The target is a pyridoxamine 5'-phosphate oxidase N-terminal domain-containing protein from a Cloacimonadota bacterium. Its site combines largely nonpolar strand residues, an aromatic helical patch and several charged loop residues.

Target sequence: MTRELKKEIWSYFKDTNIVYLATSANNKPAVRPVTLIFHQDRFFIATGNKDAKIKQIKINNNIEFCLSISDGKNGGYIRGFGQAIFNEDIPTKKEIMDVFEYIKHFWKEPDDPGYILLEIKLAEIEYMKIGKMFARREKI

Starting binder, a 113-residue nanobody (VHH): DVQLVESGGGLVQPGGSLRLSCAASESTLSFYLMAWYRQGPGEQRELVAVIDGEGNTAYADSVKGRFTISRDNAKNMVYLLMSNLRPEDTAVYYCNRGRNAPWGQGTQVTVSS

All structures and binding outcomes here are computed predictions, not measurements. Residues are numbered sequentially along each chain, without an antibody scheme. Each substitution is made in the working design, the best binder so far, and compared with it.

## Round 1: Y32P

Y32P replaces a CDR1 tyrosine that rests against target I18. We expect this variant to bind more weakly than the working design, so Y32 stays. No reliable pose emerges, but proline restricts the backbone and may distort the loop.

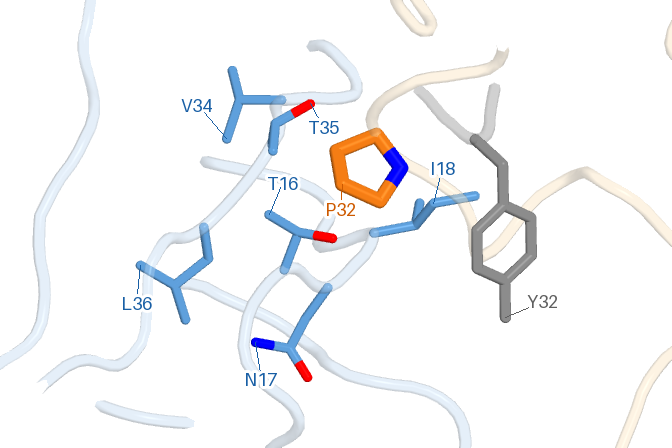
Y32P overlaid on the earlier pose near target I18 and T35, with the old side chain gray, the new one orange and target residues blue. Throughout, dashed lines are the polar contacts of just the one model drawn; a bond that most other predictions lack is treated as absent in the text.

## Round 2: E54M

E54M changes a CDR2 glutamate that touches target R32 and V34 and forms a salt bridge with K53, close to the acidic D51. The substitution is predicted to strongly disfavor binding and is dropped. The variant cannot be placed with confidence; losing the salt bridge plausibly costs more than relieving any repulsion from D51 gains.

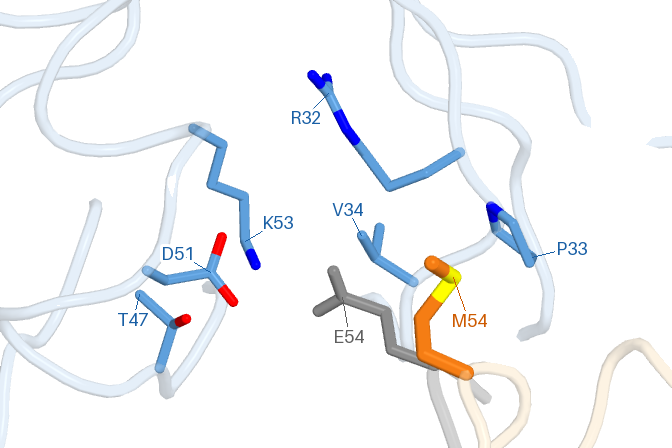
E54M overlaid on the earlier pose near target R32, V34, D51 and K53.

## Round 3: L33Y

L33Y enlarges a CDR1 leucine lying against target Y102. The resulting binder is a weaker predicted hit, and L33 remains. Its pose is uncertain, though a rigid phenol ring may not fit the space that leucine occupies.

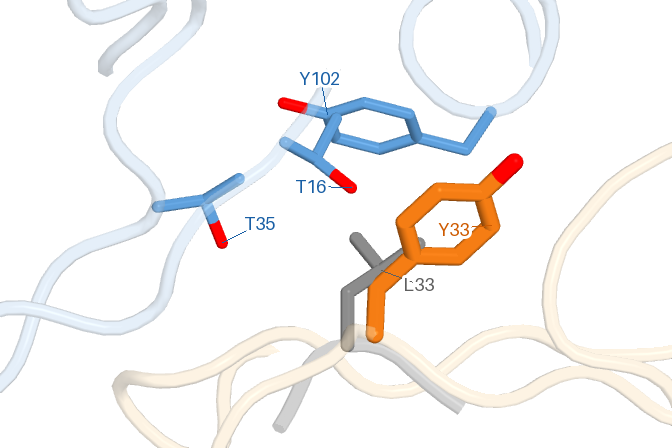
L33Y with target T16, T35 and Y102.

## Round 4: V50I

V50I adds one carbon to a CDR2 valine that contacts target Y102 and F106. The variant shows a predicted affinity loss and is set aside. Without a dependable structure, crowding against the two rings is only a tentative explanation.

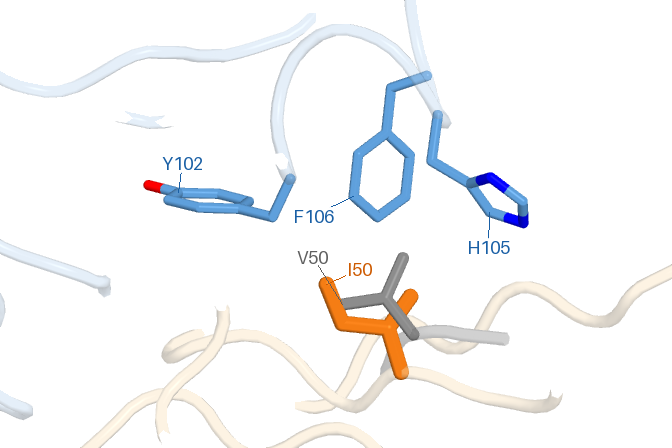
V50I with target Y102, H105 and F106.

## Round 5: L33A

L33A trims the CDR1 leucine beside target Y102 to a methyl group. Its modelled effect is to weaken binding greatly, so leucine is retained. No trustworthy pose results. Alanine probably leaves a gap, and together with the tyrosine result this suggests a need for a medium-sized nonpolar side chain.

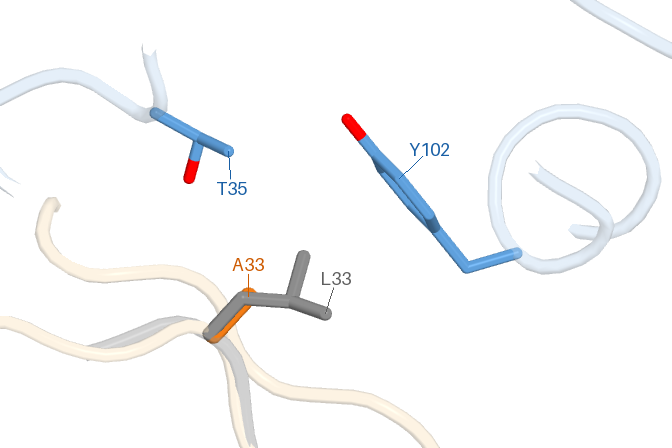
L33A overlaid on the earlier pose near target T35 and Y102.

## Round 6: Y32M

Y32M exchanges the CDR1 ring against target I18 for a flexible thioether. Our model suggests that this enhances recognition, and Y32M enters the working design.

M32 still meets I18, while binder L33 gains contacts with target T16 and T35. Binder F31 leaves I18, and binder R99 loses its hydrogen bond to the backbone of target V99. Methionine may let CDR1 settle more closely onto the strands, outweighing these losses.

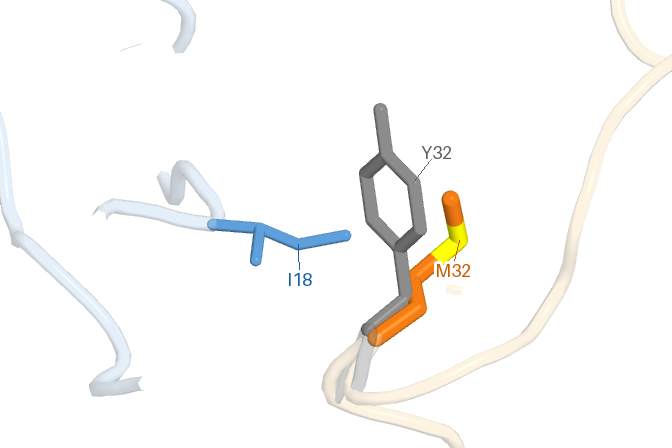
Y32M beside target I18.

## Round 7: A58L

A58L enlarges a CDR2 alanine that sits against target H105 and F106. We expect much weaker binding than with the working design, and A58 is kept. The complex is not reliably modelled, but a close approach to these rings may leave room for little more than a methyl group.

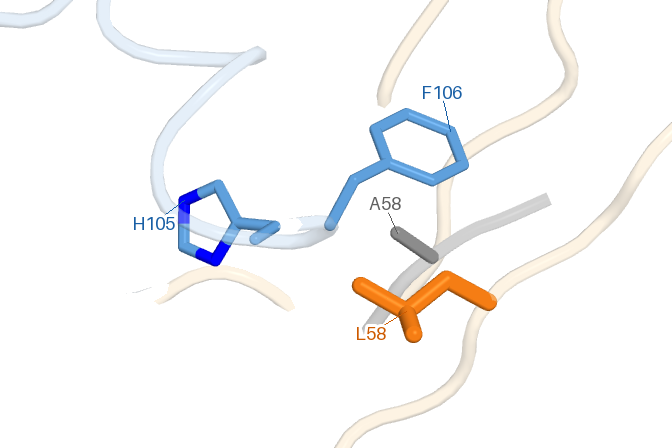
A58L with target H105 and F106.

## Round 8: G53A

G53A adds a methyl group to a CDR2 glycine that only grazes target P33 and T35. Applied to the working design, it favors predicted binding and is carried forward. Binder A53 nestles against target P33 and V34, probably filling a small nonpolar space. It may also make the loop less flexible.

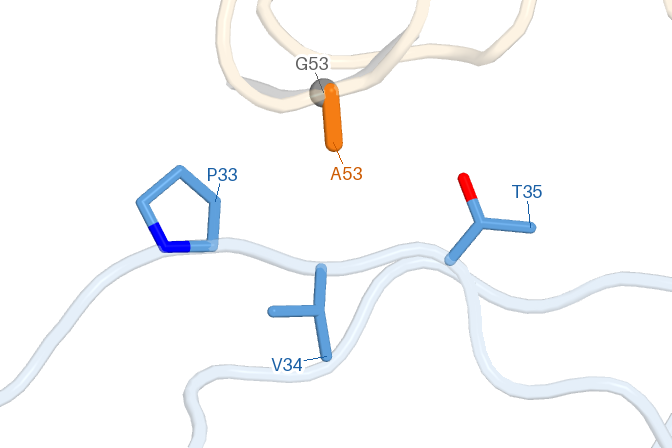
G53A with target P33, V34 and T35.

## Round 9: N100V

N100V replaces a CDR3 asparagine that hydrogen-bonds to target D15. This binder is a weaker predicted hit and is discarded. Valine cannot make that side-chain bond and merely brushes target T16. Binder R99 also loses its salt bridge with D15 and its contact with target F100, suggesting that the disturbance spreads along the loop.

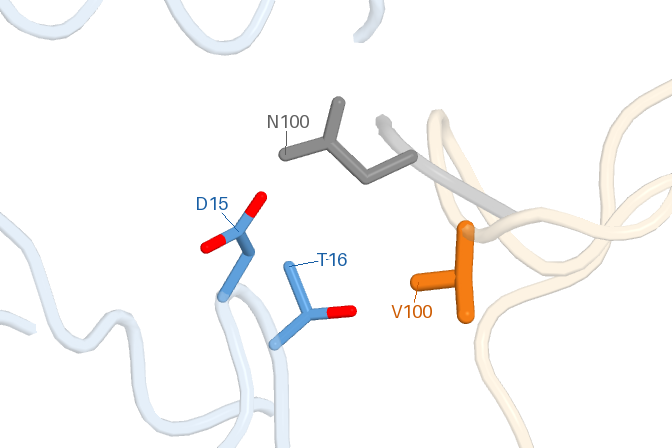
N100V with target D15 and T16.

## Round 10: F31Y

F31Y adds a hydroxyl to the CDR1 phenylalanine resting on target P33. Predicted affinity is about level, so F31 stays. Tyrosine keeps the proline contact, and its hydroxyl apparently adds little. Binder K64 no longer lies near the like-charged target K108, with no evident net benefit.

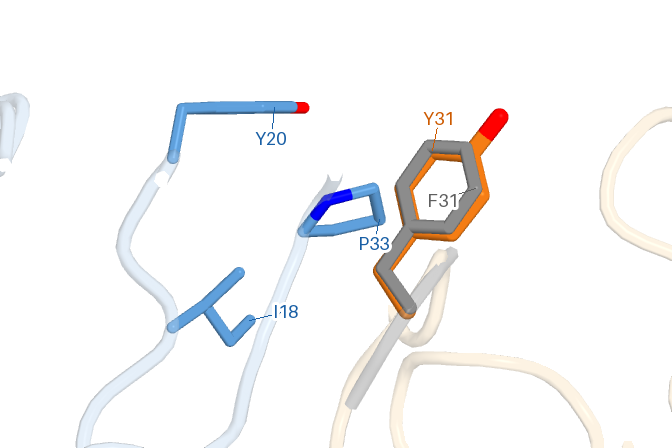
F31Y with target I18, Y20 and P33.

## Round 11: V50I

V50I, now in the Y32M/G53A background, again extends the CDR2 valine against target Y102 and F106. Its computed effect is to weaken binding, and valine remains.

Isoleucine reaches both rings, but binder framework residue L47 loses its contact with Y102 and its backbone hydrogen bond to target H105. The salt bridge from binder D61 to target K108 also breaks. The extra bulk likely pushes the framework away from the helix.

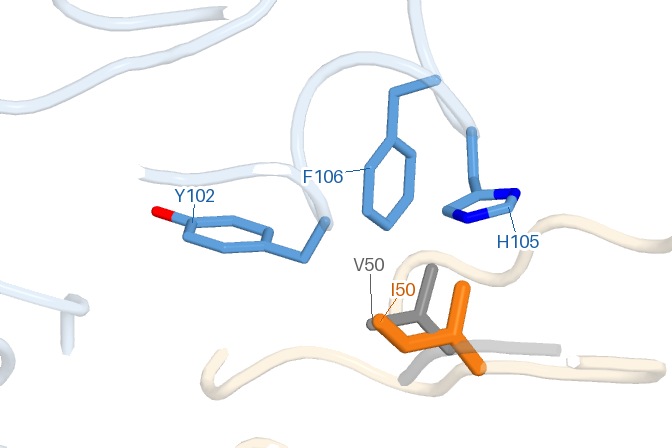
V50I beside target Y102, H105 and F106.

## Round 12: N100S

N100S puts a shorter polar residue in place of the CDR3 asparagine bonded to target D15. Our model suggests that this hinders recognition, so it is not adopted. Serine makes no lasting target contact and may be too short to reach D15. Both replacements at this position forfeit that hydrogen bond.

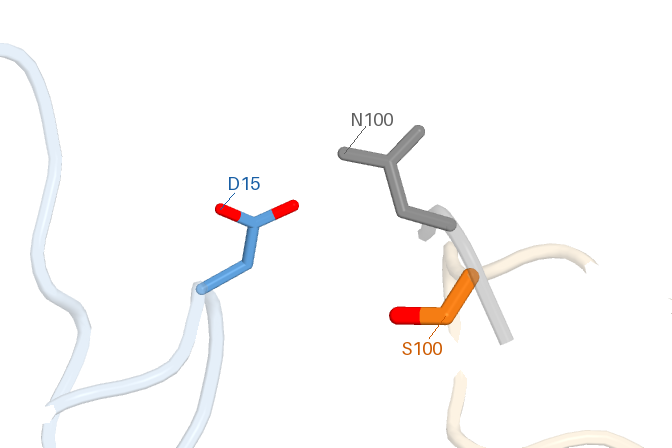
N100S near target D15.

## Round 13: G98V

G98V places a branched side chain on a CDR3 glycine with no persistent target contact. We expect stronger binding from this variant, and G98V joins Y32M/G53A in the working design.

Binder V98 lies against target Y102 and forms a backbone hydrogen bond to target T16. These gains appear to outweigh the loss of two hydrogen bonds, from binder L47 to target H105 and from binder N100 to target D15.

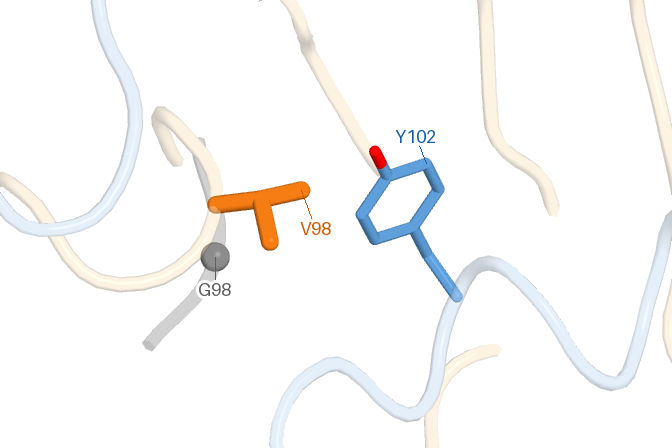
G98V beside target Y102.

## Round 14: R99W

R99W replaces a CDR3 arginine that lies along target D15 and F100, forms a salt bridge with D15 and, in the working design, again hydrogen-bonds to the backbone of target V99. The substitution is predicted to disfavor binding heavily and is rejected.

Tryptophan contacts target K14 instead, and binder L33 loses touch with target T35. The bulky indole probably cannot follow the path of the slender arginine.

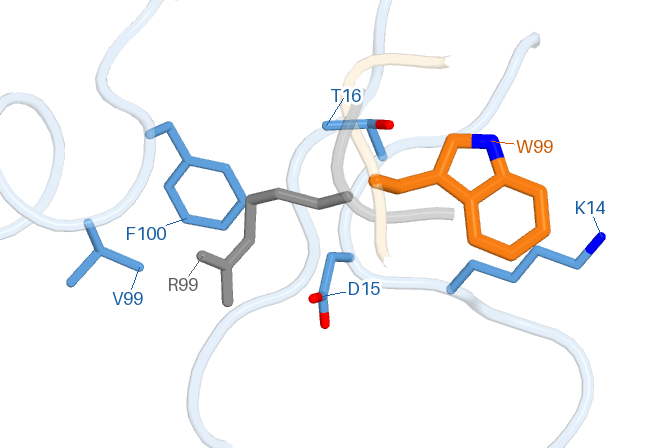
R99W with target K14, D15, V99 and F100.

## Round 15: Y59F

Y59F removes the hydroxyl from a CDR2 tyrosine in marginal contact with target H105. The variant is a comparable predicted hit, and Y59 is retained. Phenylalanine likewise only skims H105, so the hydroxyl seems to contribute little at this peripheral position.

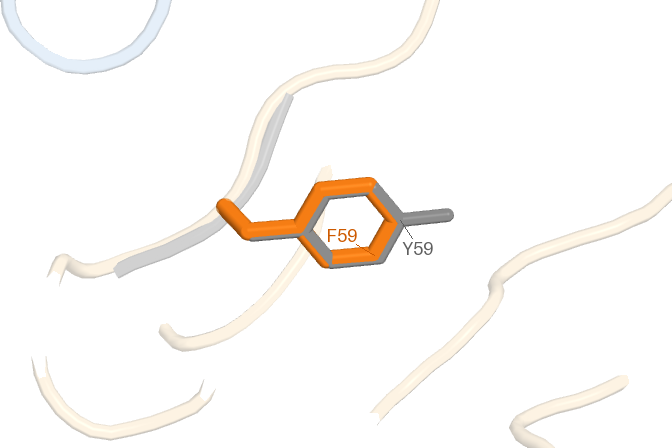
Y59F, with no target residue close enough to be drawn.

## Round 16: R99M

R99M removes the charge of the CDR3 arginine that engages target D15, F100 and the V99 backbone. Predicted affinity is roughly at parity, and R99 stays.

Methionine preserves the packing against D15 and F100 without the salt bridge or hydrogen bond. Read alongside R99W, this suggests that a long, flexible shape matters more here than charge.

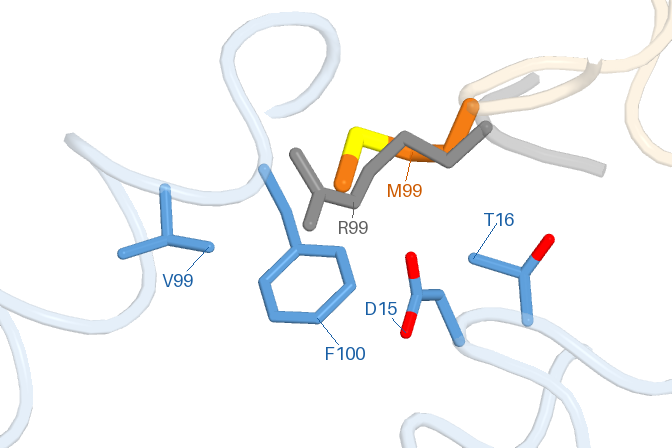
R99M with target D15, V99 and F100.

## Round 17: F31N

F31N swaps the CDR1 ring on target P33 for a small amide. This leaves modelled binding about as it is, and the working design is unchanged. Binder N31 still touches P33 and adds a hydrogen bond to target Y20, which may offset its smaller nonpolar surface.

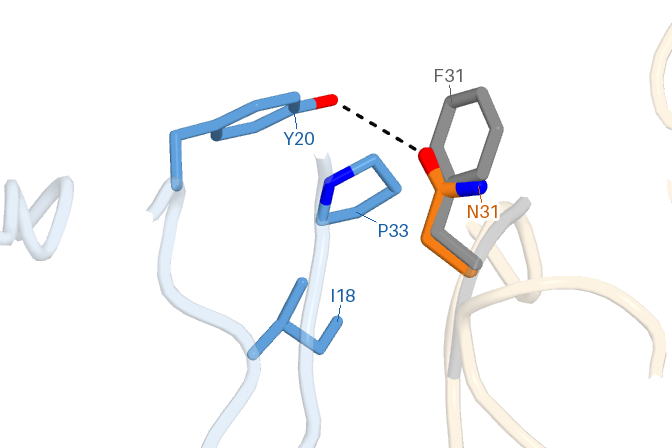
F31N with target I18, Y20 and P33.

## Round 18: L33Y

L33Y recurs in the Y32M/G53A/G98V background, where the CDR1 leucine contacts target T16, T35 and Y102. Our model suggests that it severely hinders recognition, so L33 is kept.

The pose shifts, with tyrosine leaving both threonines to lie against target Y102, H105 and F106 and hydrogen-bond to H105. Binder V50, E54 and R99 gain contacts with target H105, V34 and E101, respectively. However, binder L47 and V50 separate from Y102, and binder N56 from F106. The larger ring seems to make room for itself at the expense of the surrounding fit.

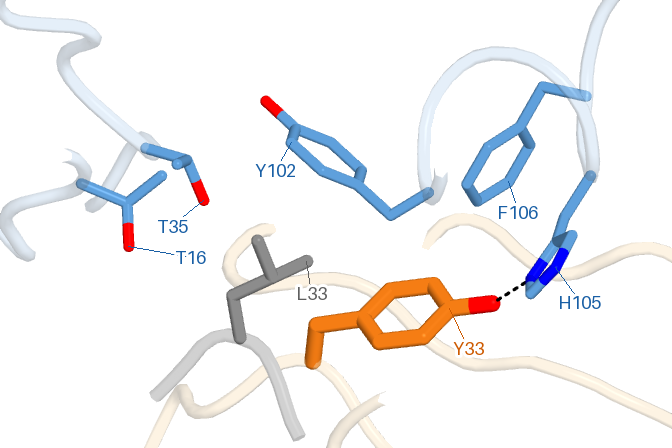
L33Y with target T16, T35, Y102, H105 and F106.

## Final design and site preferences

The best design overall is Y32M/G53A/G98V, which has a confidently modelled interface and far better predicted binding than the starting nanobody.

Final sequence: DVQLVESGGGLVQPGGSLRLSCAASESTLSFMLMAWYRQGPGEQRELVAVIDAEGNTAYADSVKGRFTISRDNAKNMVYLLMSNLRPEDTAVYYCNRVRNAPWGQGTQVTVSS

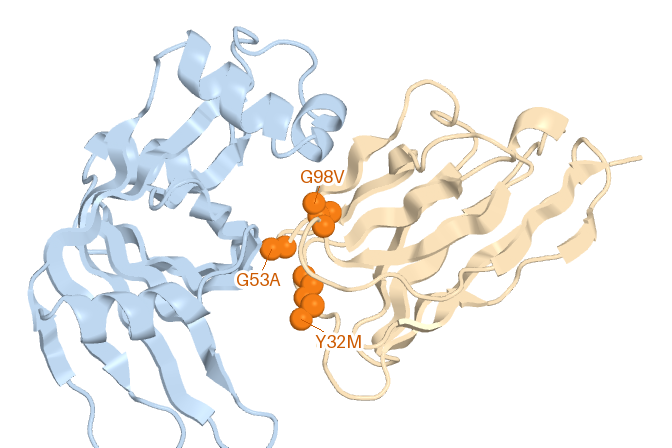
The final complex, with the target pale blue, the binder pale orange and the Y32M/G53A/G98V side chains as orange spheres.

The predictions favor closely fitted aliphatic side chains around target Y102, H105 and F106, supplied by binder L33, L47, V50, A58 and V98. Leucine at binder position 33 spans strands and helix, while valine at 98 adds packing that glycine lacks. On the strands, the favored binder residues are a flexible M32 against target I18 and a small A53 against target P33 and V34.

Around this core, the predictions favor keeping binder E54 opposite target K53 and a long, flexible arginine or methionine at binder position 99. Binder N56 and D61 contact target F106 and K108, respectively, but are untested. Asparagine is preferred to valine or serine at binder position 100, although those comparisons precede the loss of its hydrogen bond with G98V. Binder positions 31 and 59 tolerate the substitutions tried.

The binder changes that the predictions argue against are added bulk at 33, 50 or 58, alanine at 33, proline at 32, methionine in place of the charge at 54, and tryptophan at 99.